Scientist: How does a binder grip a surface where leucines and small helical residues lie among charged side chains? The target is a ribosomal L7Ae/L30e/S12e/Gadd45 family protein from Dielma fastidiosa.

Target sequence: MNNKAMGLLGLAARARKVISGEGVLTSIQNGSAKLVLIASDASENTKKKYVDKCTYYNVEFDFVETSAELNQAMGTFNRKVIAVADEGFAKNLHTCLKG

Starting minibinder, 94 residues: SSDGVEVVNKIFRKYGKDEEFFELLVEAVDLLDADEIDLLFEFLKNLVDAKSAEEKRKAVETFTKAIKKKVGDPEKVKKISEIAKELLEVLLKQ

Predicted starting complex, target first:
Amino acid sequence: MNNKAMGLLGLAARARKVISGEGVLTSIQNGSAKLVLIASDASENTKKKYVDKCTYYNVEFDFVETSAELNQAMGTFNRKVIAVADEGFAKNLHTCLKG
Amino acid sequence: SSDGVEVVNKIFRKYGKDEEFFELLVEAVDLLDADEIDLLFEFLKNLVDAKSAEEKRKAVETFTKAIKKKVGDPEKVKKISEIAKELLEVLLKQ
């Protein structure tokens, strides 16, 4: 994840526009998740679960290389999957993640 | 340069209790395109270093000028300029 993407994610987290933990699945199901980020170093079961859920509910998702960079950007610990709940942040993050 | 996360950490340490500040930043992000987001981060870097009301005014002025150069849509420029003015008001309430 490049520095601009990490900065945007950190800003979104500080602005309370990031959902993590148990709320992520609910946010996919109810449409409040606008972009889901999945750490590539999550278990294969975790990656498959969230890819399948995002695909079913037609929610955009993308991969980041490691959970460490997610947690560094957000100031959290042990998060493997997060949801961005703001369209502006999601759009800008998704574009920055493509490079 | 290692600046996205570090800038955000420093801004949060300086303004982290100010909900209005962060709501205005969300509004700015919602209006800006991805290639314009760099301008927002330069603004935040300038605010990290700003020590006086005049330095804060200069940071907002620099951001507003950069937006006017980069953004072609006059209505978008107007909206972002209004957000920048509101940000300055919040920053000067200290």

Colleague: It has to cover nonpolar atoms while leaving polar groups with partners or water. All structures and outcomes here are computed, not measured, and may be mistaken.

Scientist: Take the binder replacements Ser2Asp, Phe12Ile and Ile37Val. On the target, Ser2 grazes Asn3, Phe12 meets Arg14, and Ile37 contacts Lys4, Leu8 and Asn92.

Colleague: This mutant scores below the start. Asp2's backbone hydrogen-bonds to target Asn3 and the others keep their partners, but binder Asn9 loses its bond to Arg14. Smaller side chains may fill the interface less well.

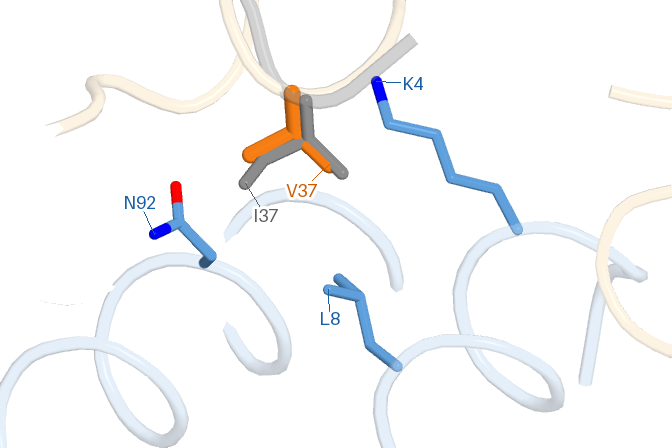
Ile37Val beside target Lys4, Leu8 and Asn92, with the old side chain gray, the new orange and the target blue. Each close-up shows one of several predicted models, with close polar atoms joined by dashes; a bond that most other predictions lack is treated as absent in the text.

Scientist: What about Val8Ser, Glu19Arg and Asp30Asn? Val8 covers target Gly7, Gly10 and Leu11, Glu19 salt-bridges Arg16, and Asp30 bonds to Gly88's backbone near Asp86.

Colleague: They are predicted to improve binding, making this the best design so far. Ser8 bonds to Gly7's backbone, Arg19 loses the bridge, and Asn30 keeps Gly88 while hydrogen-bonding to Asp86. Relieving repulsion between the aspartates plausibly helps, though no replacement is isolated.

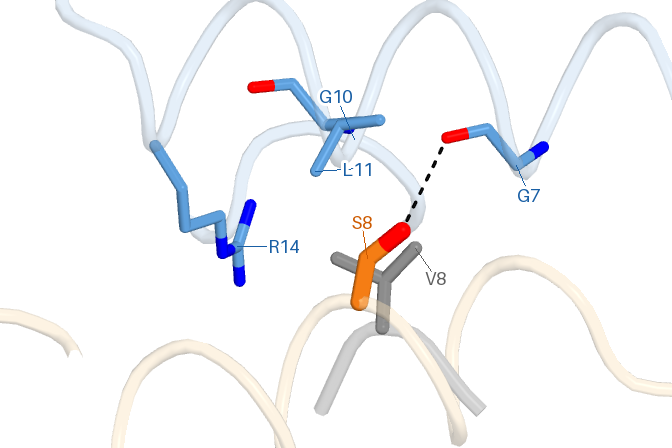
Val8Ser beside target Gly7, Gly10 and Leu11.

Scientist: From there, Asn9Ser, Leu25Ile and Ile37His? Asn9 bonds to target Arg14, Leu25 meets Leu11, and Ile37 lies against Lys4, Leu8 and Asn92.

Colleague: Affinity is expected to be greatly reduced. Ile25 retains Leu11, but Ser9 loses Arg14 and His37 loses Leu8. Serine may be too short, and histidine too polar.

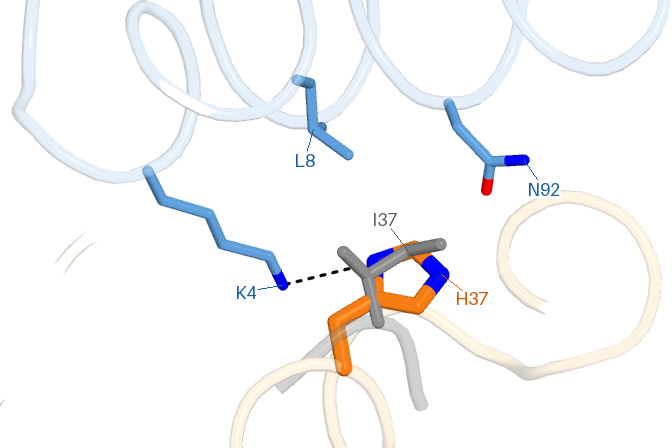
Ile37His beside target Lys4, Leu8 and Asn92.

Scientist: And Ile11Leu, Asn30Pro and Asp33Ser? Ile11 and Asp33 skim target Leu11 and Asn92 respectively, while Asn30 bonds to Asp86 and Gly88.

Colleague: That scores far below the best design so far. The glancing contacts persist, but Pro30 merely rests against Gly88. Proline cannot donate hydrogen bonds and may distort the second helix.

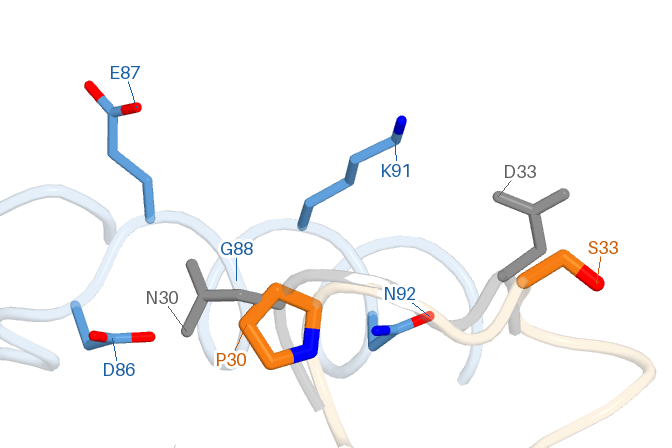
Asn30Pro and Asp33Ser near target Asp86, Gly88 and Asn92.

Scientist: Binder Leu25 and Leu44 both touch target Leu11. What do Leu25Arg and Leu44Tyr do?

Colleague: They are predicted to destabilize the complex severely, leaving no reliable binding geometry. Burying a charge and a larger ring beside leucine is probably costly.

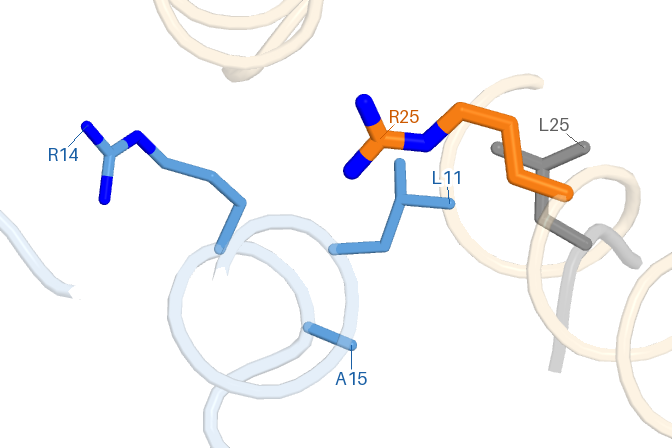
Leu25Arg near target Leu11, Arg14 and Ala15.

Scientist: Consider Val5Ile, Phe22Tyr and Val29Asp. Val5 contacts target Met6 and Ala73, Phe22 meets Arg14 and Ala15, and Val29 touches Phe89 while its backbone bonds to Asn92.

Colleague: The mutant is predicted to impair binding greatly. Its placement is uncertain, but a carboxylate against Phe89's ring is a likely liability.

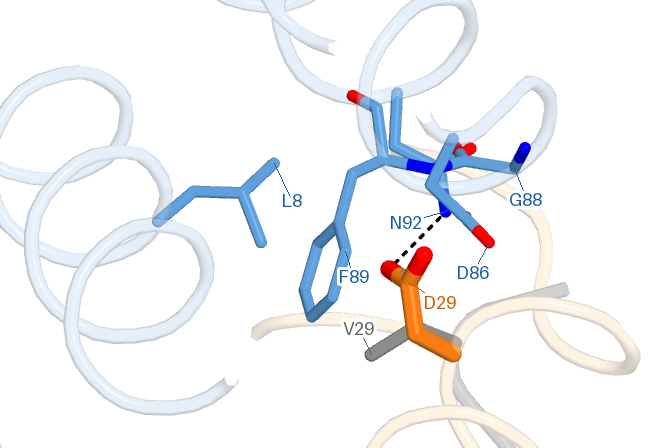
Val29Asp near target Asp86, Phe89 and Asn92.

Scientist: How about Val26Leu, Val29Thr and Asn30Ala in the second helix? Both valines touch target Phe89, Val26 also meets Lys17, and Asn30 bonds to Asp86 and Gly88.

Colleague: A large reduction in affinity is expected, with no dependable arrangement to inspect. Alanine lacks asparagine's amide, and the other replacements may disturb the fit around Phe89.

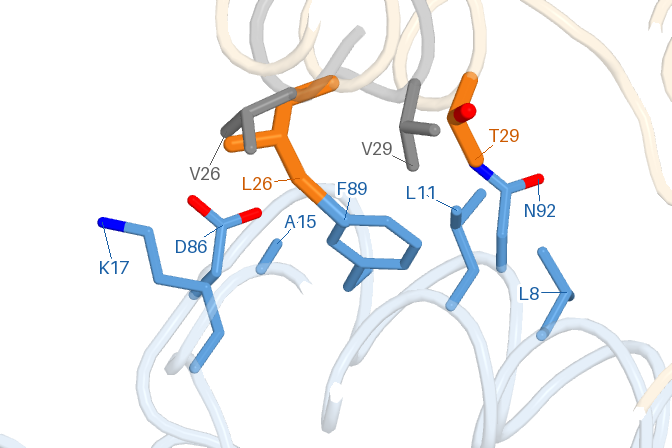
Val26Leu and Val29Thr near target Lys17, Phe89 and Asn92.

Scientist: Phe12Leu, Leu25His and Val29Leu? The old side chains meet target Arg14, Leu11 and Phe89, respectively.

Colleague: These score far below the best design so far, and the binder cannot be placed with confidence. Histidine's polarity or leucine's bulk at position 29 could be responsible.

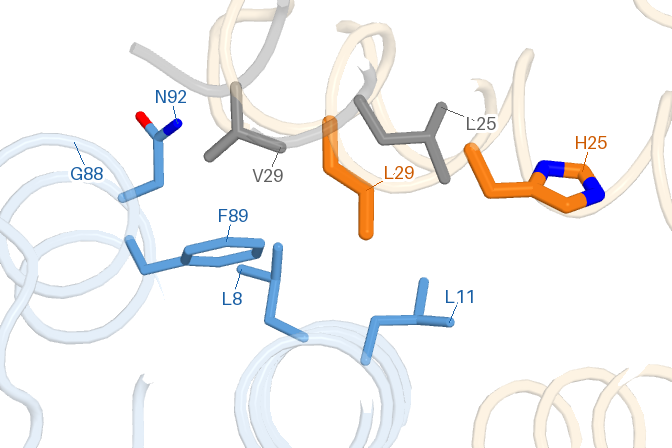
Val29Leu and Leu25His near target Leu8, Leu11 and Phe89.

Scientist: What if the leucines contacting target Leu11 change through Leu25Trp and Leu44Asn?

Colleague: The pair is predicted to destabilize the complex greatly. The new contacts are unresolved, though tryptophan may crowd the site while asparagine removes nonpolar surface.

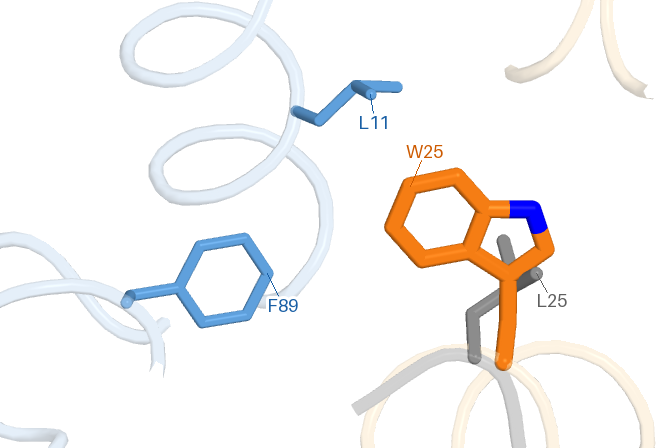
Leu25Trp near target Leu11 and Phe89.

Scientist: And Ser8Val with Val26Thr? Ser8 bonds to target Gly7 and touches Gly10, while Val26 meets Lys17 and Phe89.

Colleague: This is expected to enhance affinity greatly and becomes the best design so far. Val8 covers Gly10 and Leu11, and Thr26 keeps both partners. Binder Phe22 regains target Leu11, and Arg19 rests against target Arg16 despite their like charges. Nonpolar cover for Leu11 probably helps, although threonine may contribute.

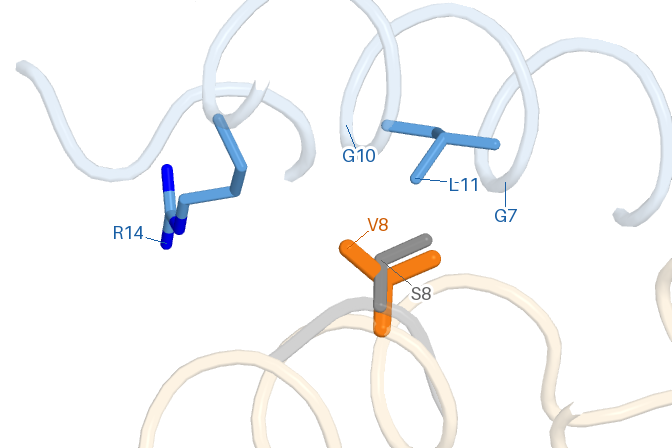
Ser8Val beside target Gly7, Gly10 and Leu11.

Scientist: On that design, Val5Phe, Val8Ser and Asp33Asn? Val5 touches target Met6 and Ala73, Val8 covers Gly10 and Leu11, and Asp33 grazes Lys91 and Asn92.

Colleague: They are predicted to impair binding. Phe5 adds target Gln72, Ser8 meets Gly7 and bonds to Leu11's backbone, and Asn33 skims Asn92. These contacts may not repay the loss of valine.

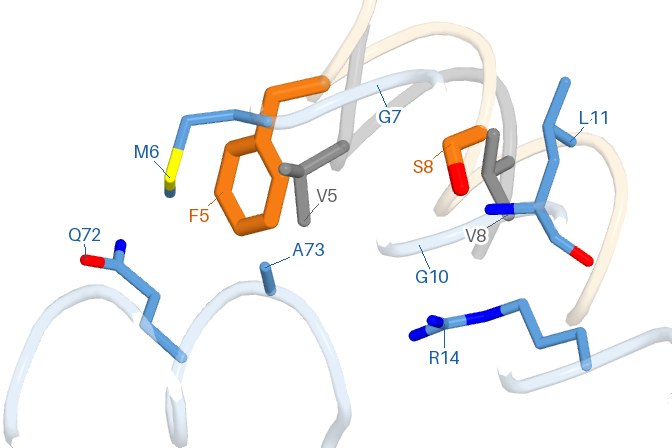
Val5Phe and Val8Ser near target Met6, Leu11 and Gln72.

Scientist: What of Val5Ala, Arg19His and Ile37Trp? Val5 meets target Met6 and Ala73, Arg19 meets Arg16, and Ile37 contacts Lys4, Leu8 and Asn92.

Colleague: The mutant scores far below the best design so far, without a trustworthy pose. Alanine may leave a gap, and tryptophan may overfill isoleucine's space.

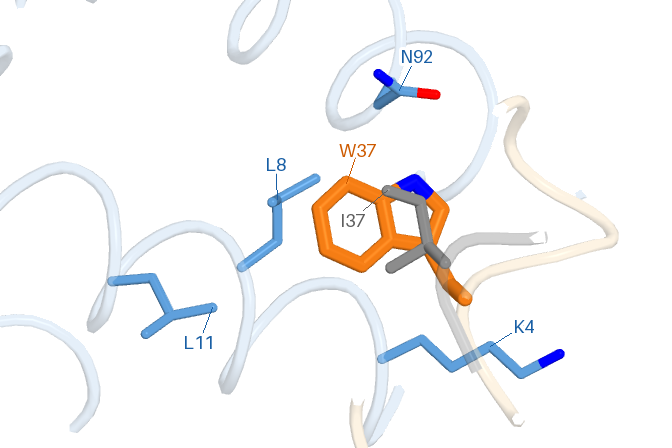
Ile37Trp near target Lys4, Leu8 and Asn92.

Scientist: Ser1Gly, Gly4Ala and Leu44Tyr? Ser1 and Gly4 brush target Asn3, Gly4 also skims Gly7, and Leu44 now just reaches Leu11.

Colleague: Binding is predicted to be strongly impaired. Gly1 loses contact, Ala4 engages Asn3 and Tyr44 meets Leu11, while binder Arg19 and Val29 lose their packing against target Arg16 and Gly88. Added bulk may shift the binder.

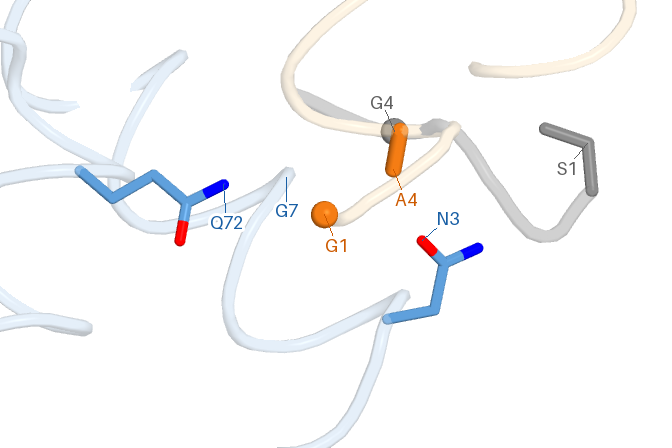
Gly4Ala and Ser1Gly near target Asn3 and Gly7.

Scientist: Take Val8Ser, Asn9Gln and Arg19Gln. Val8 covers target Gly10 and Leu11, Asn9 bonds to Arg14, and Arg19 touches Arg16.

Colleague: These are expected to reduce affinity. Ser8 keeps only Leu11, Gln9 touches Arg14 without the bond, and Gln19 has no lasting partner. Those losses seem to outweigh any relief of repulsion.

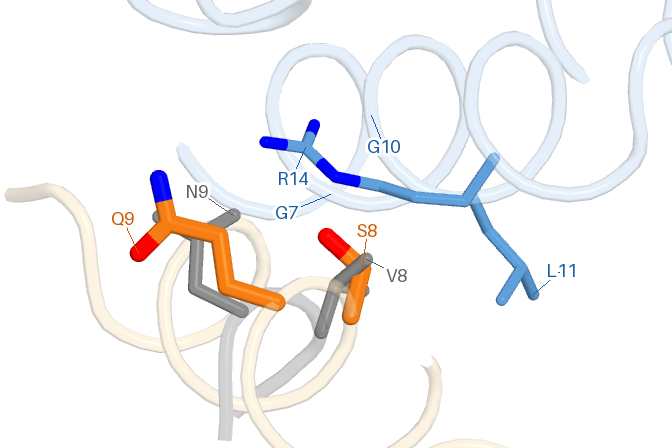
Val8Ser and Asn9Gln near target Gly10, Leu11 and Arg14.

Scientist: How do Val8Ala and Val29Ala fare? Val8 lies against target Gly10 and Leu11, and Val29 against Gly88 and Phe89.

Colleague: They are predicted to destabilize the complex markedly. Each alanine keeps its large partner but loses the glycine, and binder Asn30 loses its Gly88 bond. A methyl group probably reaches too little of the surface.

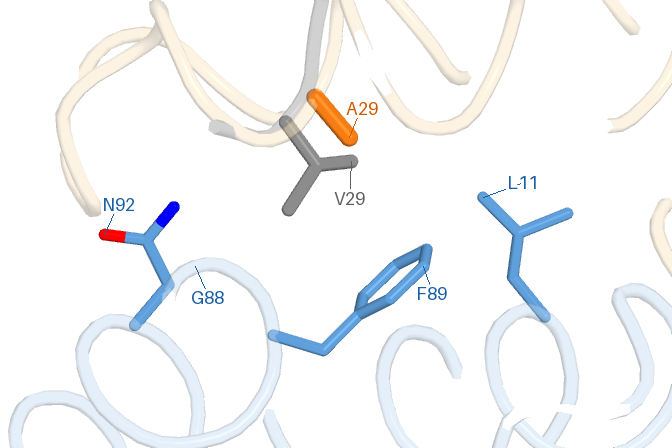
Val29Ala near target Gly88, Phe89 and Asn92.

Scientist: And Arg19Lys, Phe22Leu and Leu32Gln? Arg19 touches target Arg16, Phe22 spans Leu11, Arg14 and Ala15, and Leu32's backbone bonds to Asn92.

Colleague: This scores far below the best design so far. Gln32 preserves the backbone bond, but Lys19 disengages and Leu22 only grazes Arg14, suggesting that the ring's breadth matters.

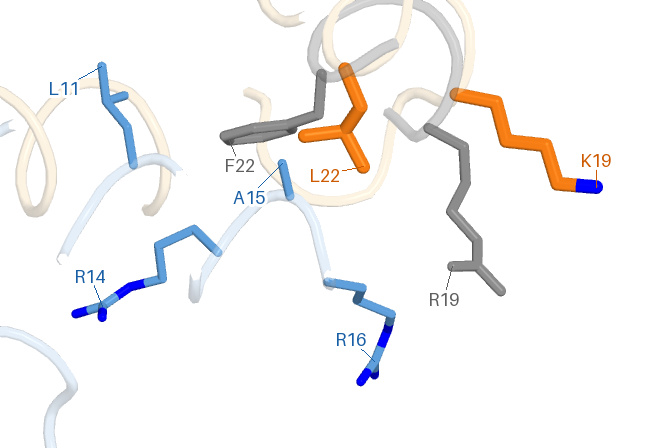
Phe22Leu and Arg19Lys near target Leu11, Arg14 and Arg16.

Scientist: In the third helix, Ala34Gly, Leu40Tyr and Phe41Pro? Ala34 touches target Thr95 and makes backbone bonds to Lys4 and Asn92, Leu40 skims Leu11, and Phe41 covers Gly7 and Leu8.

Colleague: Affinity is expected to be sharply reduced. Tyr40 bonds to Leu8's backbone, but Gly34 and Pro41 lose their contacts. Glycine and proline may both weaken the helix.

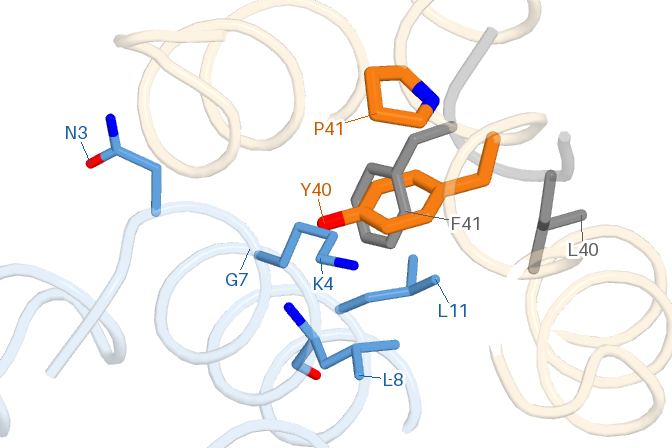
Leu40Tyr and Phe41Pro near target Gly7, Leu8 and Leu11.

Scientist: What about Asp38Glu and Leu40Tyr? Asp38 salt-bridges target Lys4, and Leu40 brushes Leu11.

Colleague: They are predicted to impair binding greatly. Glu38 touches Lys4 without the bridge, binder Ala34 loses its Lys4 bond, and Tyr40 hardly reaches Leu11. The longer acid may be misaligned, although tyrosine could share the blame.

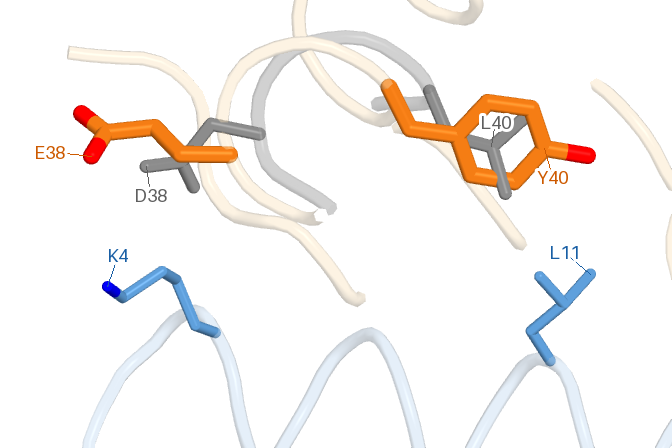
Asp38Glu and Leu40Tyr near target Lys4 and Leu11.

Scientist: Asp33Glu, Ile37Met and Leu44Ile? Asp33 grazes target Lys91 and Asn92, Ile37 contacts Lys4, Leu8 and Asn92, and Leu44 skims Leu11.

Colleague: The mutant scores far below the best design so far. Glu33 stays peripheral, Met37 loses Asn92, and Ile44 loses Leu11. Flexible methionine may fit less snugly than isoleucine.

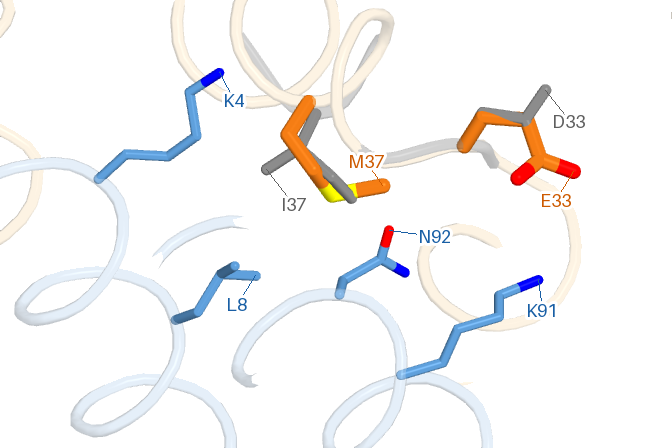
Ile37Met and Asp33Glu near target Lys4, Leu8 and Asn92.

Scientist: Which design is best overall?

Colleague: The one carrying Glu19Arg, Val26Thr and Asp30Asn, with Val8 restored. It scores far above the start, with a confidently predicted interface.

Its sequence: SSDGVEVVNKIFRKYGKDREFFELLTEAVNLLDADEIDLLFEFLKNLVDAKSAEEKRKAVETFTKAIKKKVGDPEKVKKISEIAKELLEVLLKQ

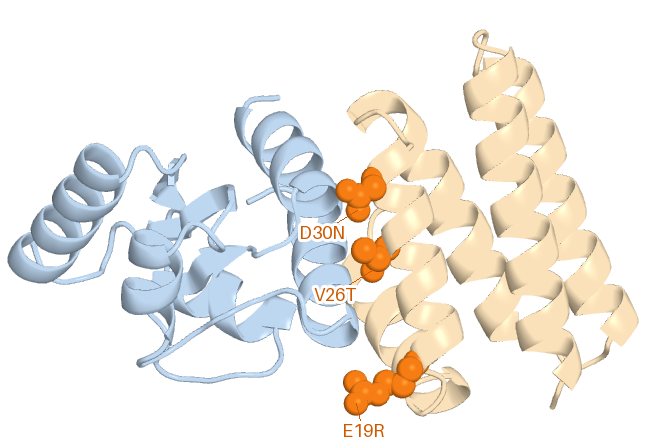
The whole final complex, with the target pale blue, the binder pale orange and side chains that differ from the start as orange spheres.

Scientist: So what does this target want?

Colleague: The predictions favor closely fitted nonpolar groups: binder Val8 and Phe22 around target Leu11, Val5 against Met6, Val29 against Gly88 and Phe89, and Ile37 and Phe41 over Leu8. Around these, they favor polar side chains of suitable length: Asn9 for target Arg14, Asp38 for Lys4, and neutral Asn30 beside Asp86, with Thr26 accommodated near Lys17. The binder's backbone at positions 32 and 34 holds target Asn92.

Since replacements come in groups, individual roles remain inferences. Still, the predictions argue against polar or bulky residues at binder positions 25 and 44, reshaping the side chains at 22, 29 or 37, and putting proline in the contacting helices.